# Fitting a nanobody to an electron transfer flavoprotein domain

A tyrosine on a β-strand, with acidic residues on the neighbouring helix and loops, marks this site. The target is an electron transfer flavoprotein alpha/beta-subunit N-terminal domain-containing protein from Pseudomonadota. All structures and binding effects here are computed, not measured, and may be mistaken.

Target: MKKQILVIAKCNKVEALRVGVGLTLLNDAVQIDVLGGIEDSPEIREQLEVVDFAEIPYALLDESASAYSRLAADVLRADVVYVI

Starting nanobody: QVQLVESGGGLVQAGGSLRLSCAASGRTSGILLMGWFRQAQGKEREFVATIQLNLDKTYYTNSVKGRFTISRDDATNTVYLQMNSLKPEDTAIYYCAAARIVNLSSISRTSFYDYWGQGTQVTVSS

The predicted pose of the binder on its target:
């Protein structure tokens, strides 16, 4: 009965990671797909460590054909999709 | 569309050392975990070590901690397993594995990894 939530991190990656962690507090399953790269900063590293601690699966997707195929598959499995 | 090629296996005396290499080629961007599993004759494939490439974090099964070290060379998309103080029970086929998803609750499960090498034999004689 738990929802499968996909968070697509497109524009504000820090906020997307934070939202993903917050959504797990409602007992739903969360996956995070980061699109278009991610900066290597202390803030991002810290937030990814929080995501890891929360045991939220994530992927970093480039803009290749195979990355879009994975994104499409993730969207099809999700009950709810957030794009941030 | 990712190929993993292991090398460096062989026969070694107990107490000796070997260094395994796993070179990744193809579409390697987006691979976040690379690591090693091993399979002794008559046993299931078991987790040895993995490195989380985006955070440079390493994880080991308990029986190899302090003896094995996983490392990487970003310039060549290669991951290494330095195996020191080898014991006869380390004898196995060692497989390189890679994944595009990070999920730390599942890093020891073979079904979690998307790509596998062909394996390299490590034999430790007493």
């Amino acid at each position: 009965m738990k929802k499968q939530i996909l968070v697509i991190a497109k524009c504000n990656k820090v906020e997307a990671l934070r939202v993903g962690v917050g959504l797990t507090l409602l007992n739903d399953a969360v996956q995070i797909d980061v699109l278009g790269g991610i900066e290597d900063s202390p803030e991002i590293r810290e937030q990814l460590e929080v995501v890891d601690f929360a045991e939220i699966p994530y992927a970093l997707l480039d803009e290749s054909a195979s990355a879009y195929s994975r994104l499409a598959a993730d969207v099809l499995r999700a009950d709810v999709v957030y794009v941030i | 569309q990712v190929q993993l090629v292991e090398s460096g296996g062989g026969l070694v005396q107990a107490g000796g050392s070997l260094r395994l290499s796993c070179a990744a080629s193809g579409r390697t961007s987006g691979i976040l975990l690379m690591g090693w599993f091993r399979q002794a004759q008559g046993k299931e494939r078991e987790f040895v070590a993995t490195i989380q490439l985006n955070l440079d974090k390493t994880y080991y099964t308990n029986s190899v901690k302090g003896r094995f070290t996983i490392s990487r060379d970003d310039a060549t998309n290669t991951v290494y397993l330095q195996m020191n103080s080898l014991k006869p029970e380390d004898t196995a086929i060692y497989y390189c594995a890679a994944a595009r998803i990070v999920n730390l609750s599942s890093i020891s499960r073979t079904s979690f990894y998307d790509y596998w090498g062909q394996g390299t034999q490590v034999t430790v004689s007493s």

That tyrosine is the target's Y58. Numbering runs sequentially along each chain, without an antibody scheme. Every substitution is in the binder, and each round is compared with the running best, initially the starting nanobody.

## The strand and its surroundings

Q: How do V to T at position 102 and S to E at position 105 affect recognition?

A: Predicted recognition suffers badly, with no reliable pose. In CDR3, V102 rests against the target's Y58 and hydrogen-bonds to it backbone to backbone, while S105 touches the target's E55. Threonine adds polarity to a packed spot, and glutamate may repel E55.

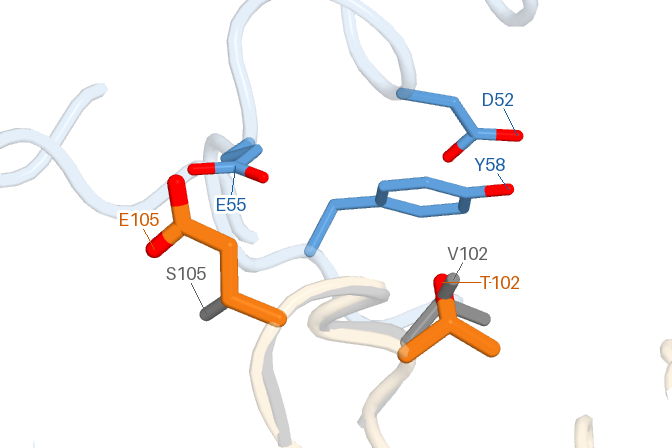
V102T and S105E laid onto the earlier pose by target D52, E55 and Y58, with old side chains gray, new ones orange and target residues blue. Throughout, dashed lines are the polar contacts of just the one model drawn; the text follows the consensus of the predictions, so the two can differ.

Q: If we make S to E at position 29 and I to V at position 101, do we lose affinity?

A: No, predicted affinity is about level, and the running best stands. CDR1's E29 trades a hydrogen bond with the target's D62 for a nearby like charge, apparently tolerably. CDR3's V101 keeps isoleucine's contact with target P57 and R70.

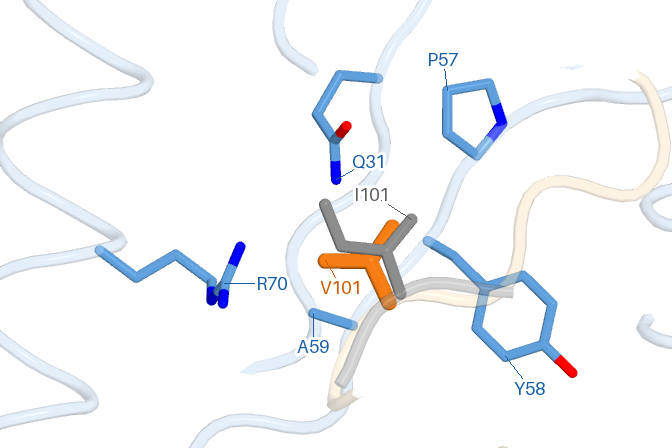
I101V beside target Q31, P57, Y58, A59 and R70.

Q: Before I order N to Q at position 54 and L to D at position 55, do they hurt binding?

A: Yes, modelled binding suffers greatly, and the pose becomes uncertain. In CDR2, N54 hydrogen-bonds to the target's Y58 and L55 lies against target R45 and L48. Glutamine may overreach, while aspartate replaces a greasy contact with charge beside an acid-rich helix.

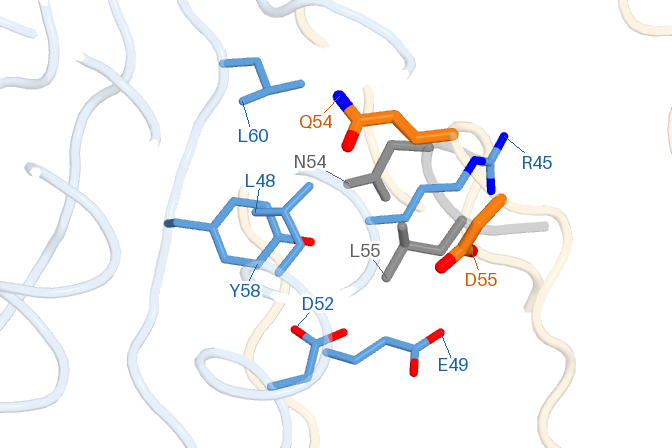
N54Q and L55D laid onto the earlier pose near target R45, L48, E49, D52, Y58 and L60.

Q: What happens to recognition with S to A at position 29 and L to G at position 32?

A: It is predicted to suffer, and no dependable pose emerges. Alanine cannot make serine's hydrogen bond to target D62, and glycine removes the CDR1 leucine covering target Y58, A59 and L60. Since position 29 tolerated glutamate, the missing leucine is the likelier cause.

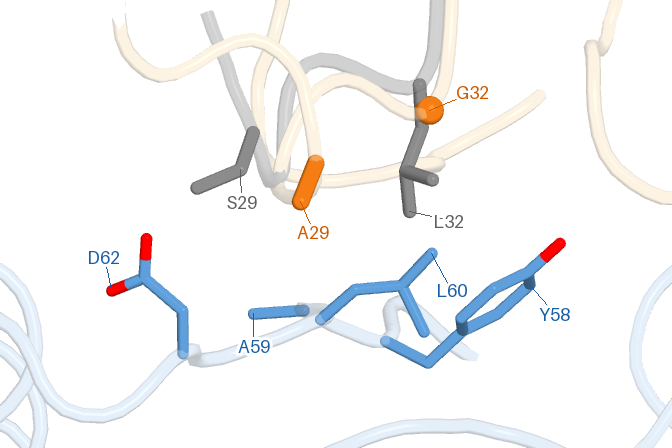
L32G and S29A near target Y58, A59, L60 and D62.

Q: Do we lose affinity with R to Q at position 27, N to L at position 54 and V to W at position 102?

A: Yes, computed affinity falls, and the binder's placement is unclear. CDR1's R27 normally pairs with target D62 and hydrogen-bonds to S64 and S66. Glutamine lacks that charge, leucine cannot supply asparagine's bond to target Y58, and tryptophan may crowd the strand.

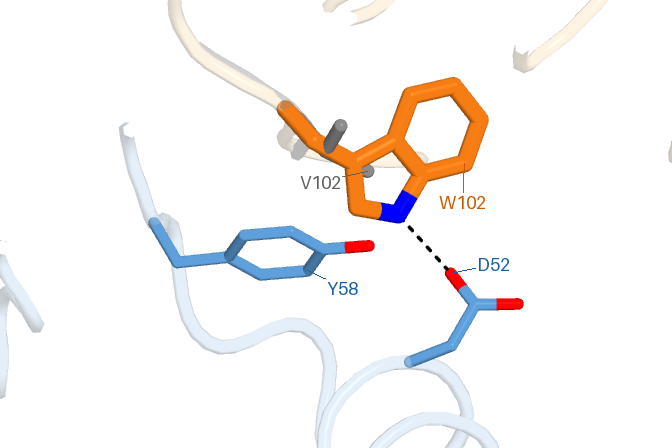
V102W beside target D52 and Y58.

## The charged rim

Q: Would M to V at position 34, R to E at position 100 and S to R at position 105 hurt binding?

A: No, they are predicted to help, and all join the running best. In CDR3, R100 only grazed the target, R70 included, whereas E100 forms a salt bridge with R70. R105 adds one with target E55, and the binder's unchanged K57 now pairs with target E49 and D52. Position 34 makes no lasting contact. Better charge matching is a plausible explanation, though no substitution is isolated.

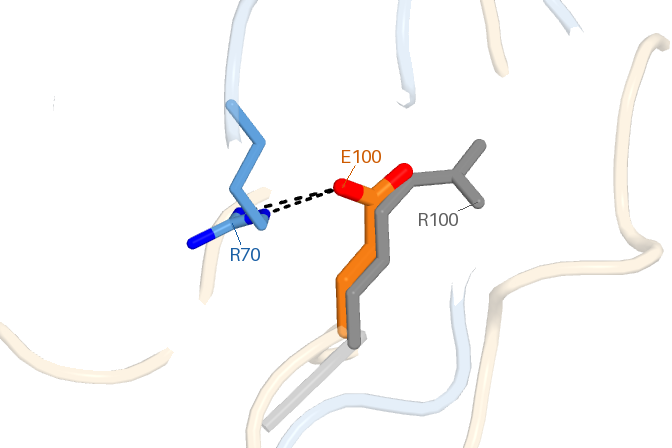
R100E beside target R70.

Q: How does recognition respond to Q to K at position 52, N to H at position 54 and R to S at position 105?

A: It suffers in the prediction. CDR2's K52 exchanges hydrogen bonds to target D52 and Y58 for a salt bridge with D52, and H54 still bonds to Y58. S105 gives up the bridge to target E55. The binder's L55 replaces its L104 against D52, suggesting that the loops shift.

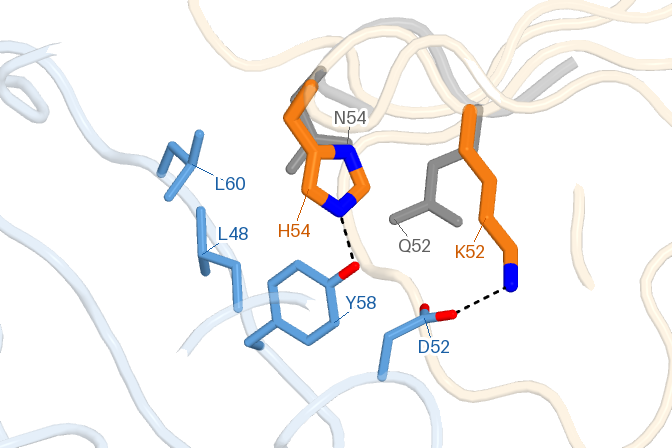
N54H and Q52K near target L48, D52, Y58 and L60.

Q: If we make S to P at position 29 and R to P at position 105, does affinity drop?

A: No, predicted affinity holds, and the running best is unchanged. P29 only brushes target D62, and P105 rests on target E55 without a salt bridge. The binder's K57 also releases target E49. These polar contacts seem dispensable here, perhaps because proline stiffens the loops in compensation.

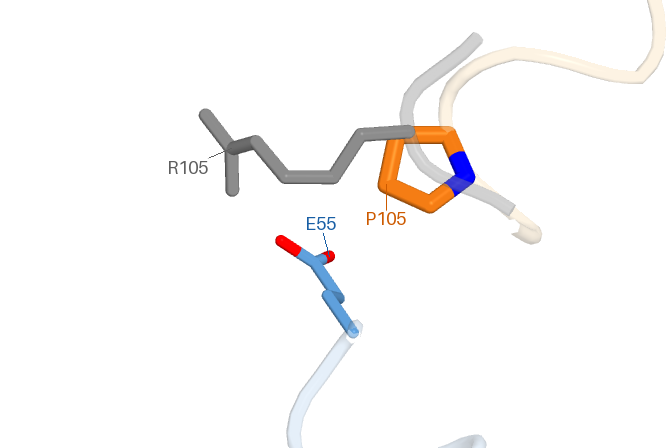
R105P beside target E55.

## The strand's face and the adjoining loops

Q: Before I order N to T at position 54 and I to L at position 101, will binding suffer?

A: No, it is expected to improve, and both enter the running best. T54 preserves the hydrogen bond to target Y58. Where isoleucine touched target P57 and R70, L101 spreads across Q31, P57, Y58 and A59, and the binder's R27 settles against target S64. Leucine's shape may suit the strand better, but threonine could share the credit.

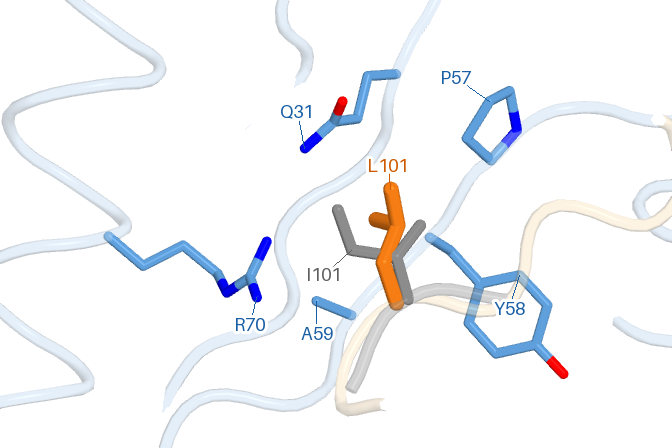
I101L among target Q31, P57, Y58, A59 and R70.

Q: What do L to P at position 32 and N to G at position 103 do to recognition?

A: Modelled recognition declines. P32 abandons leucine's patch on target Y58, A59 and L60, and CDR3's G103 scarcely reaches target P57, which asparagine lay against. Both changes strip away packing, a likely reason for the decline.

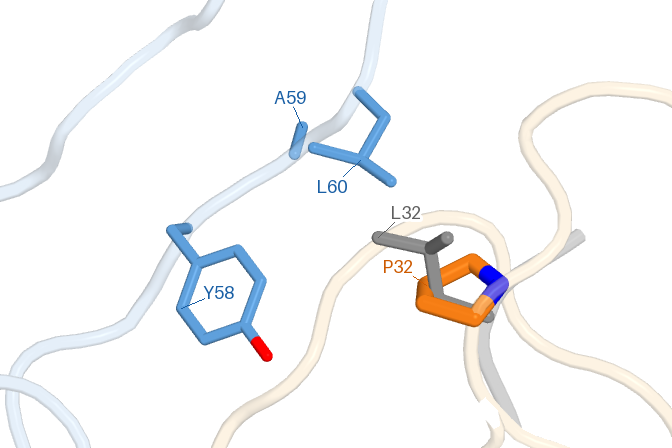
L32P near target Y58, A59 and L60.

Q: Do G to F at position 30 and N to L at position 103 cost affinity?

A: Yes, predicted affinity falls. Glycine barely met target L60, whereas CDR1's F30 contacts D62, S66 and A67, and L103 adds target E55 to P57. However, the binder's R27, K57 and L101 lose their packing on S64, bridge to D52 and contact with Q31, respectively. The added bulk may displace better contacts.

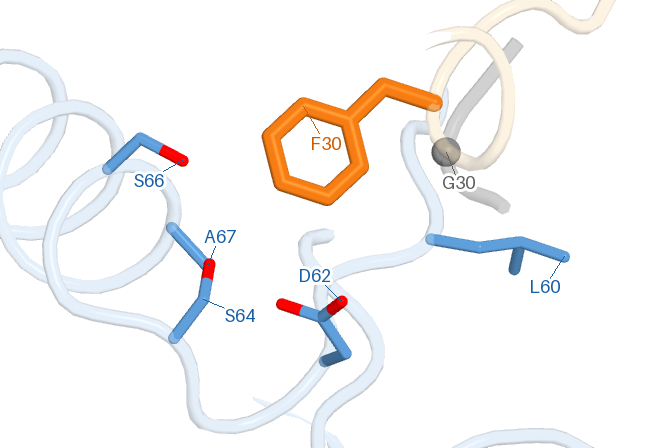
G30F near target L60, D62, S64, S66 and A67.

Q: Would R to K at position 27, V to I at position 102 and R to D at position 105 hurt binding?

A: Yes, computed binding suffers severely. I102 retains valine's contacts with target Y58, but K27 loses arginine's links to target D62 and S66 and only skims S64. D105 puts negative charge beside target E55. The lost network and the repulsion are the probable causes.

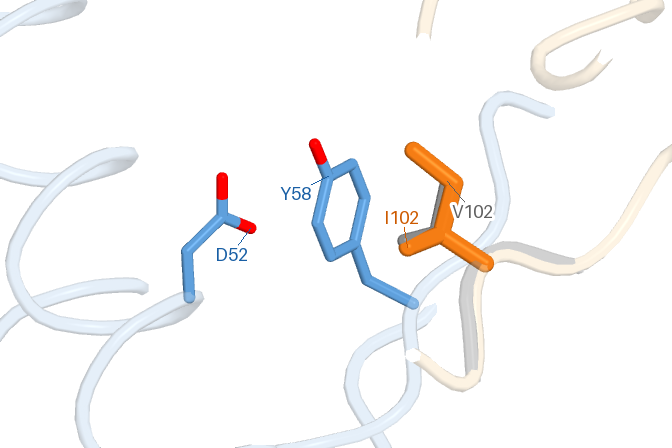
V102I beside target D52 and Y58.

## The helix and the ends of CDR3

Q: How is recognition affected by Q to K at position 52 with R to S at position 105?

A: Predicted recognition suffers. K52 again trades hydrogen bonds to target D52 and Y58 for a bridge to D52, while S105 loses the bridge and most packing at target E55. Proline kept that packing and was tolerated, so its loss may matter, though lysine's share remains unknown.

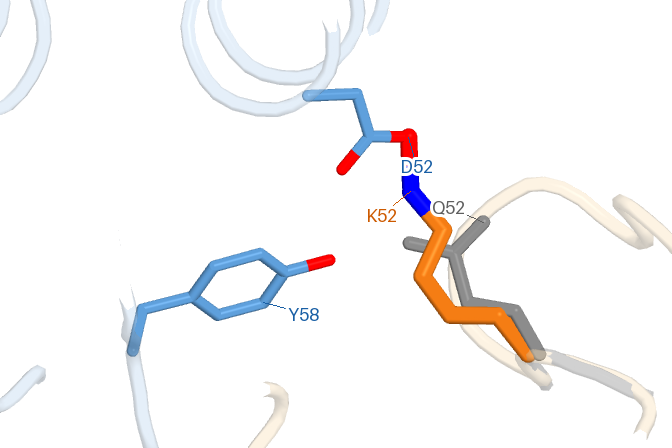
Q52K beside target D52 and Y58.

Q: If we make G to S at position 30 and L to I at position 55, do we lose affinity?

A: Yes, predicted affinity falls sharply. S30 hardly engages the target. I55 keeps leucine's contacts with target L48 and E49, adding D52 and a backbone hydrogen bond to R45. Nearby binder residues gain contacts too, including a bridge from D56 to target R45. Yet the binder loses its K57 bridge to E49 and the packing of L101 on Q31 and R105 on E55. The interface seems to shift, and the contacts don't fully explain so large a drop.

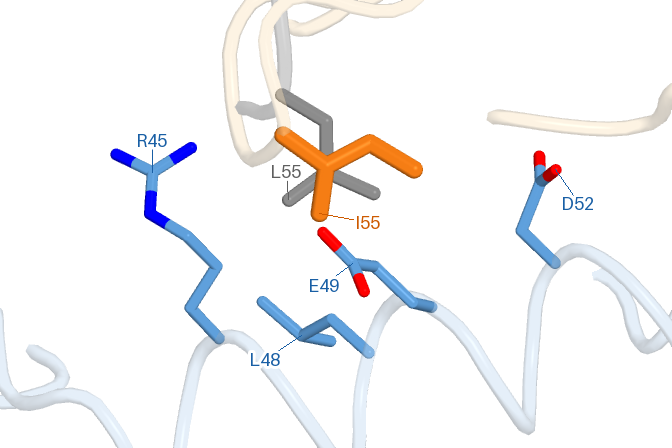
L55I beside target R45, L48, E49 and D52.

Q: Before I order L to I at position 55 and L to P at position 101, do they harm binding?

A: Yes, modelled binding is far weaker, with no trustworthy pose. These leucines cover target L48 and E49 on the helix and the patch around Y58. Isoleucine branches closer to the backbone, and proline could distort CDR3 beside its strand pairing.

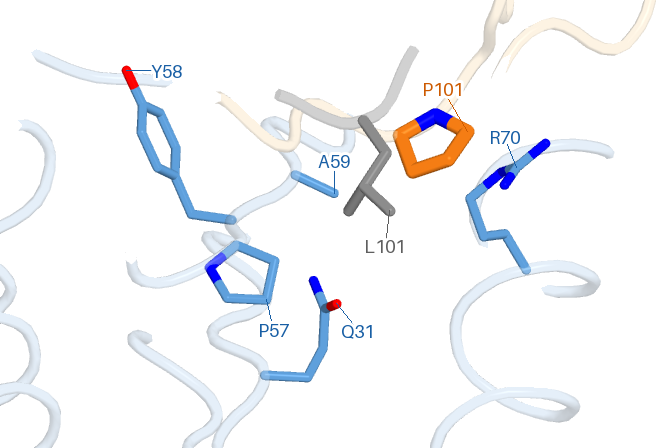
L101P near target Q31, P57, Y58, A59 and R70.

Q: What is the effect on recognition of E to Q at position 100 and L to I at position 104?

A: It is expected to suffer. Neutral Q100 forfeits the salt bridge to target R70, and CDR3's I104 only grazes target D52, where leucine sat snugly. The binder's L55 and K57 move against D52, apparently without making up the loss.

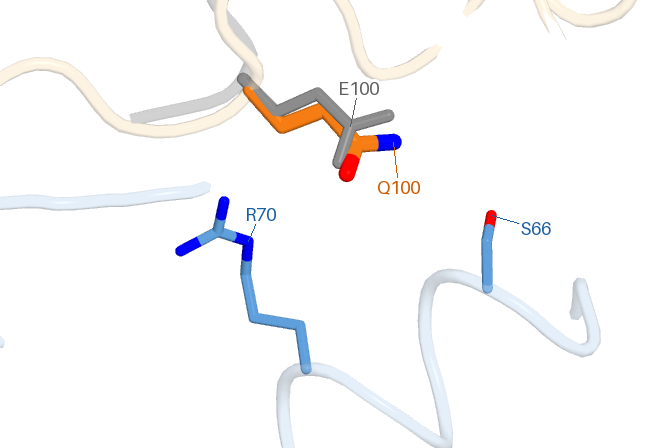
E100Q near target S66 and R70.

Q: Do we lose affinity with L to Y at position 55 and N to S at position 103?

A: Yes, predicted affinity drops steeply. S103 still touches target P57. Y55 keeps leucine's helix contacts and hydrogen-bonds to target D52, but the binder's K57 loses its bridge there. The larger ring may be intruding on lysine's place.

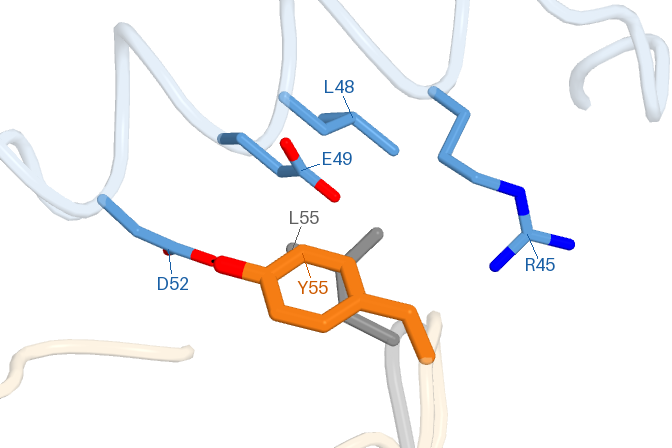
L55Y beside target R45, L48, E49 and D52.

Q: Would Q to K at position 52 and F to L at position 112 hurt binding?

A: No, they are predicted to help greatly, and both are kept. K52 swaps hydrogen bonds to target D52 and Y58 for a salt bridge with D52. Position 112 in CDR3 has no lasting target contact either way, though it might shape the loop. The earlier K52 variants both lacked R105, so lysine may pay off only in this setting, or L112 may supply the gain.

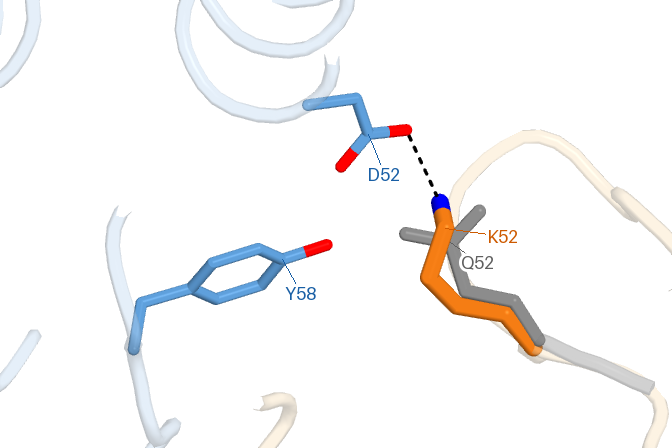
Q52K next to target D52 and Y58.

## The whole interface

The round 18 design is the overall best, with a confidently modelled interface and far better predicted binding than the start. It carries V34, K52, T54, E100, L101, R105 and L112.

Final nanobody: QVQLVESGGGLVQAGGSLRLSCAASGRTSGILLVGWFRQAQGKEREFVATIKLTLDKTYYTNSVKGRFTISRDDATNTVYLQMNSLKPEDTAIYYCAAAELVNLRSISRTSLYDYWGQGTQVTVSS

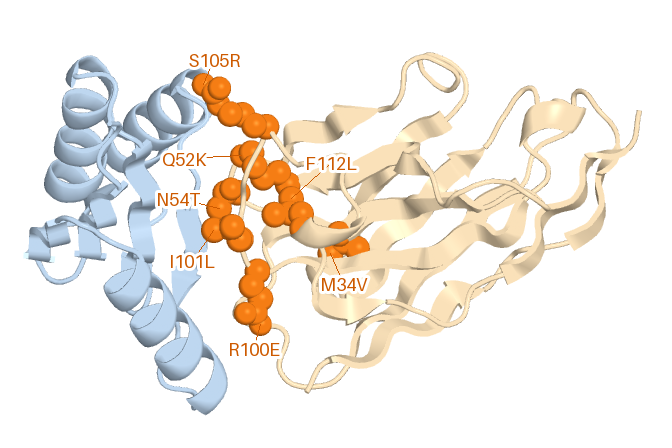
The final complex, target pale blue and binder pale orange, with side chains that differ from the start as orange spheres.

Since substitutions always came in groups, individual preferences remain inferences. The predictions favor a hydrophobic centre on the target's Y58 strand: binder L32 and L101 covering it, V102 pairing with its backbone, and a small hydrogen-bonding side chain at 54. Binder L55 suits the helix, L104 rests on target D52, and N103 on target P57.

Around that centre they favor complementary charges: binder R27 for target D62, K52 and K57 for the acids D52 and E49, and E100 with D114 for R70. Binder position 105 does well with arginine against target E55 and tolerates proline, while 29 is fairly forgiving.

They disfavor acids at 105, glycine or proline at 32, and every tested replacement for binder G30 or L55. New contacts seem to be a poor bargain when they displace established ones.